Target, SprT-like domain-containing protein from *Triticum turgidum* subsp. *durum* (possibly one domain of it): MVGSDPEPDIAELFCHYNALYFEDSLGACAVSWAEEPLPYGDTSGCEYYPGGGGCIVLLSKSLYEFHTYSDLKNVLLHEMIHAYVCIKDNNTSHSNHGPNFQKLMNTINSSSVPDRHRPLGGYNIITLHDIRKKCYKYKCDVCGDFVRSTKIRGPSHDDCIERMGANSSCPNSACQWHRY
Binder, a 93-residue minibinder, starting design: SIRLSILPQLAMVLSYAVQQTGDEEKARRAREFYAQVQAANVEEAKRLIREFLDETPVEDLAPYLPIVVMGAGMSPKGLSPEEMVEALKEYLR

Structure prediction before any mutation:
Amino acid sequence: MVGSDPEPDIAELFCHYNALYFEDSLGACAVSWAEEPLPYGDTSGCEYYPGGGGCIVLLSKSLYEFHTYSDLKNVLLHEMIHAYVCIKDNNTSHSNHGPNFQKLMNTINSSSVPDRHRPLGGYNIITLHDIRKKCYKYKCDVCGDFVRSTKIRGPSHDDCIERMGANSSCPNSACQWHRY
Amino acid sequence: SIRLSILPQLAMVLSYAVQQTGDEEKARRAREFYAQVQAANVEEAKRLIREFLDETPVEDLAPYLPIVVMGAGMSPKGLSPEEMVEALKEYLR
């Protein structure tokens, strides 16, 4: 039976990041996949609710379909920083990427705290909302697992470790990756 | 076995809503509710959330119900707070 690459659990990621990087302060916030295309082809957005105090983070399904898991994580963290700055500063005039945003972005990008979801190369949260690099999807005929890679010739060992983790049962040297 | 992480997220916001009321005893119980959902399987988590919705005055939840509804993937547009609670209960069926 042919399976497909599983949909990322963005609610689990949100709760994980909230606890680890945001001091559990985003309790009035949630994350969801966008049911409609986001404006301007954006991959993500953050809608603020100043009356109740909170945000909904929306992720485009294109992040799941065309981008690496590392890209998805960086985009989610980017929107969570927006939510944090909005809520903590009680700021109705949201600087898109002002000093408070950049300070937290740099803190997370340079953090060494234990984080089971951190990609092999770490986080690379940026101030741009337009993710241009799309990925190819690969399945291993040996273990049946899935990897996403921007490499047209196939995934690297680093791509496999990023997806599978150090405790993965997938033997990188024995994998026979096929694009699908 | 698929544990729906949406359920802990919904519980997190519902718990937060009650914690914002300023009643410390309600806040303690809300934190216990959230912890229970985090440890539960899917069917138990659904039951816990439905019970919390039943037991919690809608006015304690109302400012945050739009976020909860949107987190569940639904639109809050045109819904009263009571209708949002009913929509959430149906979603959790």

Everything here, structures and binding effects alike, is computed; nothing has been measured.

The site on the target is mostly small and nonpolar. Helix residues A11, E12, F14, C15 and N18 line one side; strand residues C29 to S32, Y49 and G53 to I56 line another; loops add E7, P8, D9, L26 to A28, E35, G51 and G52. Acidic side chains cluster at E7, D9 and E12.

The binder meets this surface with two helices. On helix 1, S5 hydrogen-bonds to the target's D9 and sits against A11 and E12; Q9, M12 and Y16 follow along the same helix. On helix 4, Y64, I67 and M70 cover the glycine-rich stretch, Y49 and I56. Each trial alters the incumbent, the best design so far, and replaces it only if the prediction improves.

Trial 1. Tried Y16->V; binding to the target drops, per model. In the incumbent, Y16 on helix 1 lies against the target's G27 and A28. The model offers no reliable placement for V16. Valine is much smaller and has no ring, so it probably covers less of this loop. The incumbent stays.

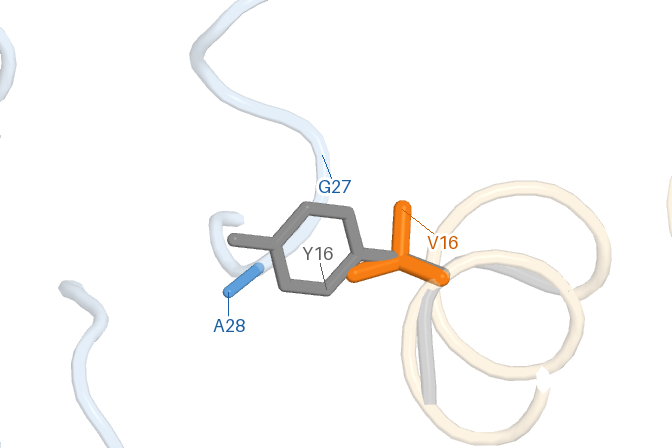
Close-up of Y16->V laid onto the earlier design's pose, with the old side chain in gray, the new one in orange and the target's G27 and A28 in blue. Each close-up shows one of several predicted models, with close polar atoms joined by dashes; the text counts only contacts that most of the models share.

Trial 2. Annotation for Q9->I: predicted affinity-reducing. Q9, on helix 1, rests on the target's A11 and A30, and its side chain hydrogen-bonds to the backbone of V31. I9 has no dependable modelled position. Isoleucine can still offer nonpolar surface but cannot form that hydrogen bond, which likely accounts for the drop. The incumbent stays.

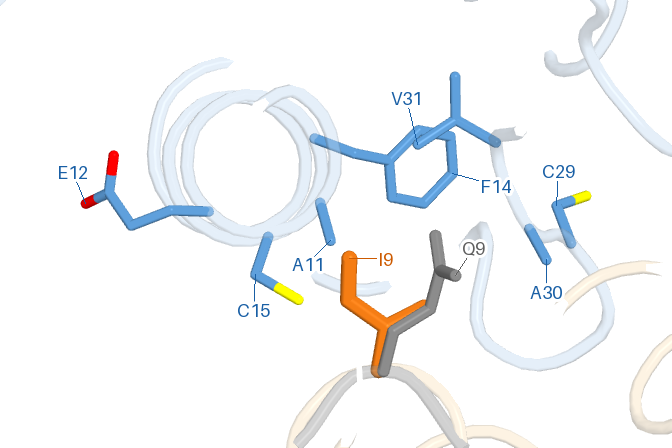
Close-up of Q9->I laid onto the earlier design's pose, near the target's A11, A30 and V31.

Trial 3. Record for M70->F. Predicted outcome: loss of affinity. M70 sits on helix 4 against the target's Y49 and I56. Where F70 would settle is unclear from the model. Phenylalanine is also nonpolar, so polarity is not the issue; its stiff ring may simply fit less well than methionine's flexible chain. The incumbent stays.

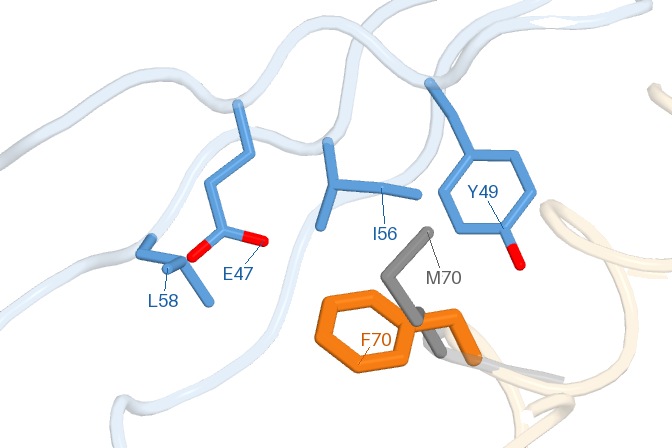
Close-up of M70->F, with the target's E47, Y49, I56 and L58.

Trial 4. M12->S + I67->L in the binder, when compared with the incumbent, is predicted to produce looser binding. M12 on helix 1 covers the target's F14 and G27; I67 on helix 4 touches A28, C29, Y49, G54 and C55. Neither replacement gets a trustworthy placement. Serine is small and polar, a poor match for F14, whereas leucine is close to isoleucine in size and character. That makes S12 the likelier culprit, but the two changes are not separated here. The incumbent stays.

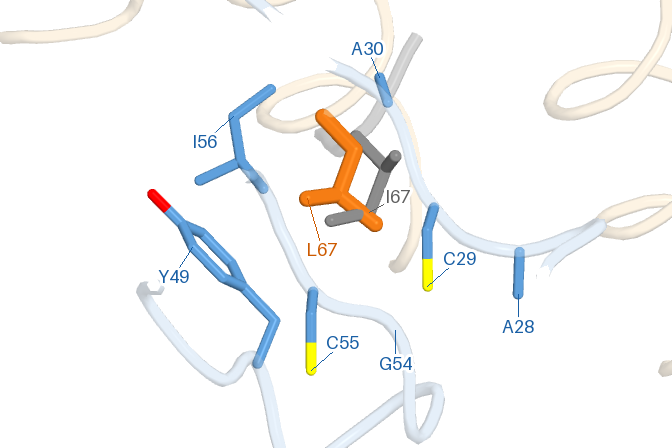
Close-up of I67->L, with the target's A28, C29, Y49, G54 and C55 among the residues drawn.

Trial 5. Model output for G71->N: impaired binding to the target, as a prediction. G71, next to M70 on helix 4, makes only light contact with the target's A30, V31, S32 and I56. N71 cannot be placed with any assurance. Asparagine brings a larger, polar side chain to a spot where glycine has none, so crowding is a reasonable guess. The incumbent stays.

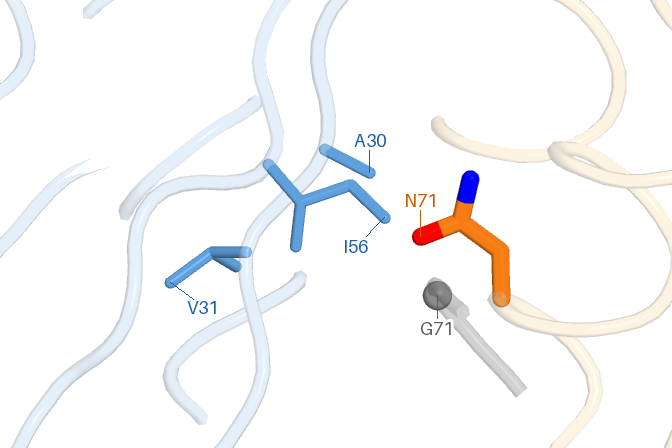
Close-up of G71->N, with the target's A30, V31 and I56.

Trial 6. Tried Q9->K + Y64->I; binding to the target drops, per model. Q9 has the contacts described in trial 2. Y64, on helix 4, lies over the target's A28 and G52, and its side chain hydrogen-bonds to the backbone of G52. The model is unsure of both new side chains. Lysine puts a positive charge beside the nonpolar A11 and A30, which may cost something, but the pair cannot be split. The incumbent stays.

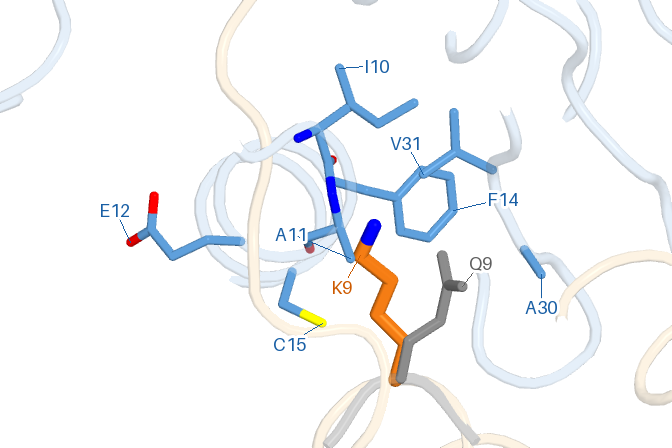
Close-up of Q9->K laid onto the earlier design's pose, with the target's A11, A30 and V31 among the residues drawn.

Trial 7. Annotation for M12->F: predicted affinity-reducing. M12 reaches the target's F14 and G27 from helix 1. F12 has no settled position in the model. A ring facing F14 might sound attractive, yet phenylalanine is bulkier and stiffer than methionine, and it may not fit here. The incumbent stays.

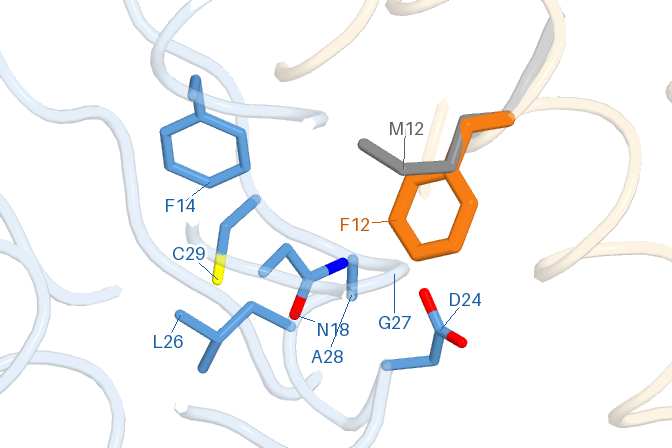
Close-up of M12->F laid onto the earlier design's pose, with the target's F14, L26, G27 and C29 among the residues drawn.

Trial 8. Record for M12->R. Predicted outcome: a large gain of affinity. R12 keeps methionine's contacts with the target's F14 and G27, and its side chain adds a hydrogen bond to the backbone of C29. Its neighbor V13 now touches A28. Arginine is long enough to cover nonpolar surface and still carries a polar, charged end, which probably explains why it does what serine and phenylalanine do not. This design becomes the incumbent.

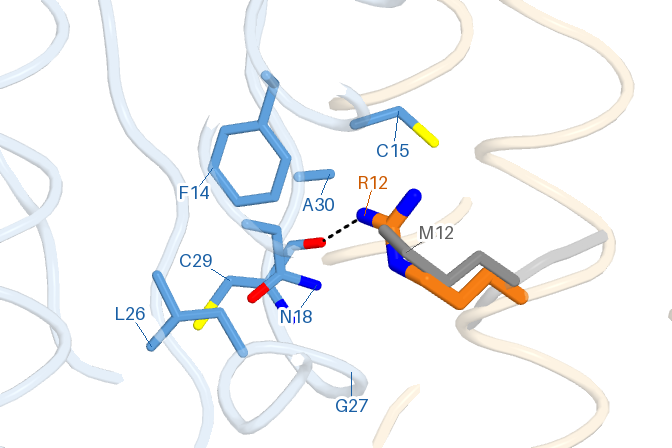
Close-up of M12->R, with the target's F14, L26, G27 and C29 among the residues drawn.

Trial 9. Y64->L in the binder, when compared with the incumbent, is predicted to produce tighter binding. L64 still lies against the target's A28 and G52 but gives up the tyrosine's hydrogen bond to the backbone of G52. Q20, on helix 1, now makes a side-chain hydrogen bond to that same backbone, and I67 reaches A30. A compact nonpolar side chain seems to suit these small residues, and the lost bond appears affordable. This design becomes the incumbent.

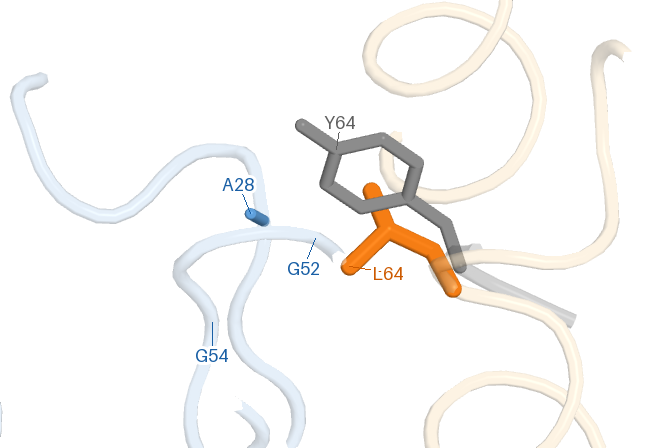
Close-up of Y64->L, with the target's A28, G52 and G54.

Trial 10. Model output for A35->S: essentially unaltered binding to the target, as a prediction. A35 is on helix 2, away from the interface, and neither alanine nor serine holds a steady contact with the target. R12 loses its contact with G27, with no visible penalty. A small change far from the target would be expected to matter little. The incumbent stays.

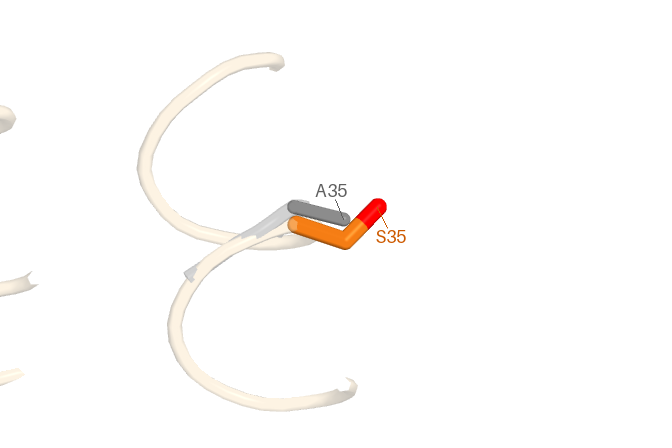
Close-up of A35->S, where no target residue is close enough to be drawn.

Trial 11. Tried R12->P; binding to the target drops sharply, per model. In the incumbent, R12 covers the target's F14 and G27, and its side chain hydrogen-bonds to the backbone of L26, G27 and C29. P12 holds none of this, and the whole pose shifts: S5 trades D9 for S32, while V13 and Q20 lose their contacts. Proline has neither charge nor reach, and it tends to disrupt a helix. The incumbent stays.

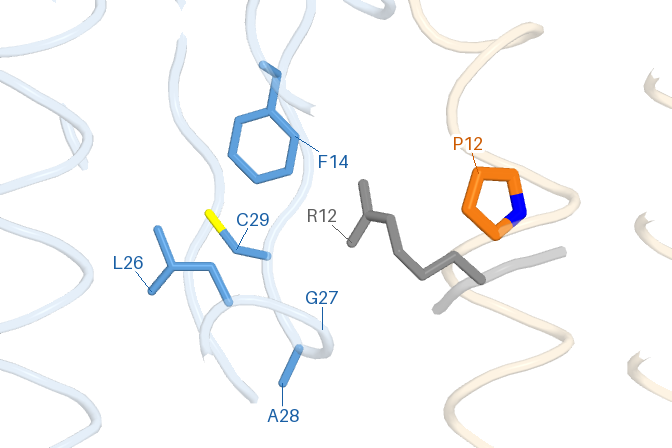
Close-up of R12->P, with the target's F14, L26, G27, A28 and C29.

Trial 12. Annotation for I6->P: predicted strongly affinity-reducing. I6, on helix 1, only grazes the target's A11, and P6 has no lasting contact. R3 gains a salt bridge with E7, but V13 loses A28 and Q20 loses its bond to G52. So little direct contact is at stake that the likelier cause is proline disturbing the helix that carries the other contacts. The incumbent stays.

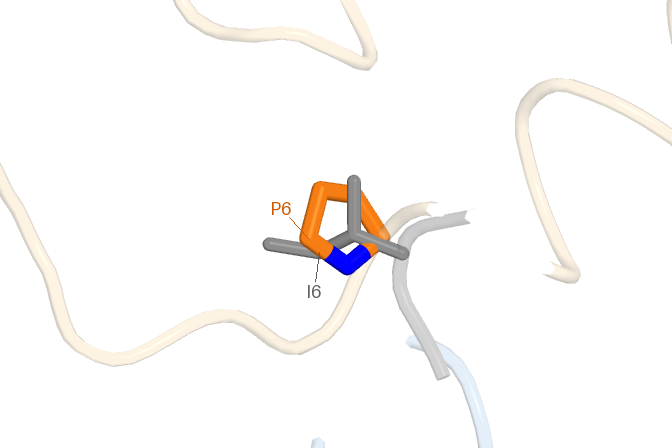
Close-up of I6->P, where no target residue is close enough to be drawn.

Trial 13. Record for P8->I + L92->A. Predicted outcome: gain of affinity. P8 is on helix 1 and L92 on helix 5; neither touches the target steadily, before or after. I2 gains contact with D9, while R12 loses its bond to the backbone of G27, Q20 its bond to G52, and I67 its contact with A30. The contacts do not explain the gain, and nothing shows which change brings it. This design becomes the incumbent.

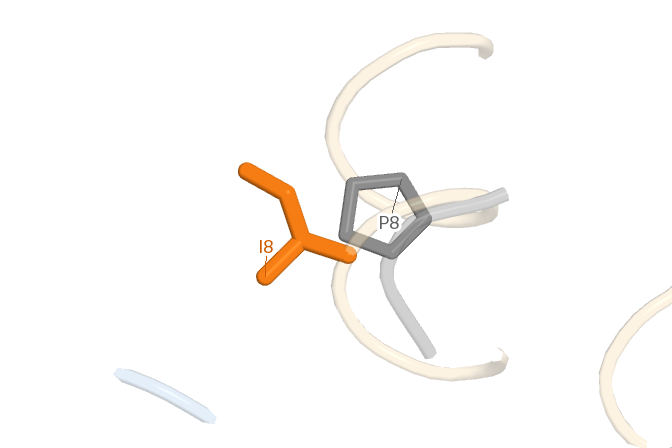
Close-up of P8->I, where no target residue is close enough to be drawn.

Trial 14. G71->A in the binder, when compared with the incumbent, is predicted to produce roughly equivalent binding. A71 keeps the glycine's light contact with the target's A30, V31, S32 and I56. Nearer the start of helix 1, R3 picks up E7, P8 and D9 while I2 lets go of E7 and D9; I67 also loses C29. Alanine adds only a methyl group, apparently small enough to be tolerated. The incumbent stays.

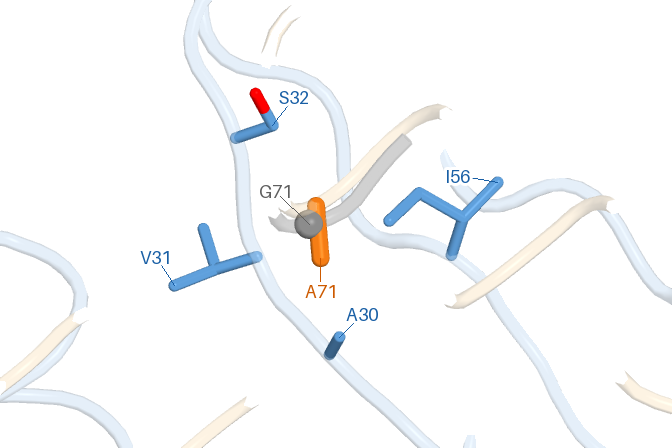
Close-up of G71->A, with the target's A30, V31, S32 and I56.

Trial 15. Model output for S1->F + M70->K: nearly unaltered binding to the target, as a prediction. S1 barely meets D9, and F1 has no steady contact. K70 keeps the backbone hydrogen bond to S32 and the contact with I56, loses Y49, and gains L58 and a salt bridge with E47. R3 takes over from I2 at E7 and D9, and R12 loses G27. The new charge pairing may offset the lost contact with Y49, though S1->F clouds the reading. The incumbent stays.

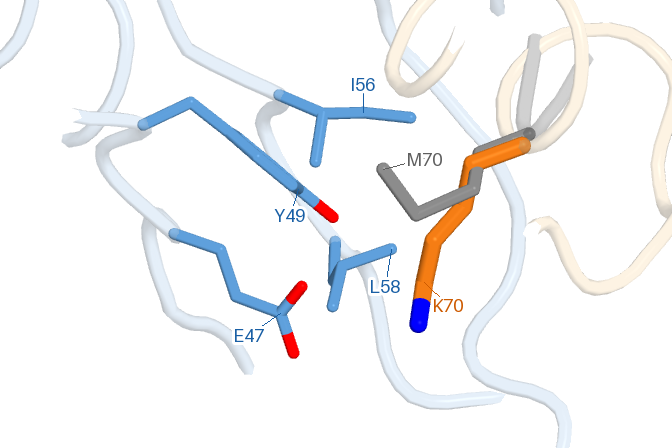
Close-up of M70->K, with the target's E47, Y49, I56 and L58.

The overall best is therefore the design from trial 13, carrying M12->R, Y64->L, P8->I and L92->A, with binding predicted to be far better than the start: SIRLSILIQLARVLSYAVQQTGDEEKARRAREFYAQVQAANVEEAKRLIREFLDETPVEDLAPLLPIVVMGAGMSPKGLSPEEMVEALKEYAR

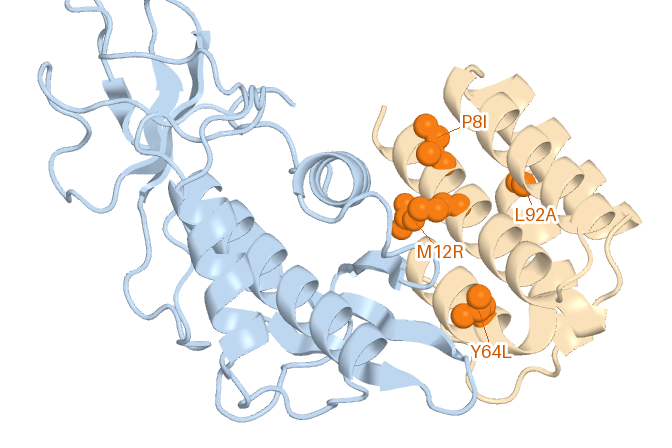
The whole final complex, with the target in pale blue, the binder in pale orange and the side chains that differ from the start as orange spheres.

What the predictions favor for this target is a helix 1 that mixes polar reach with nonpolar cover. Position 12 matters most: it wants a long, positively charged arginine that covers F14 and G27 and bonds to the backbone around C29. Phenylalanine does worse there, and proline far worse. Position 9 favors glutamine, which both packs and bonds to V31; isoleucine falls short, and lysine was tried only alongside another change. Position 16 favors a large aromatic tyrosine over valine. S5 and I2 serve the acidic edge at E7, D9 and E12, though neither was varied.

On helix 4, position 64 favors leucine over tyrosine; isoleucine there is unresolved. Position 67 holds a nonpolar isoleucine at the center of the glycine-rich stretch, and leucine was never tested alone. Position 70 favors flexible methionine over phenylalanine, with lysine perhaps tolerated beside E47. Position 71 should stay small: glycine or alanine, not asparagine. Above all, the predictions advise against proline at positions 6 and 12 of helix 1.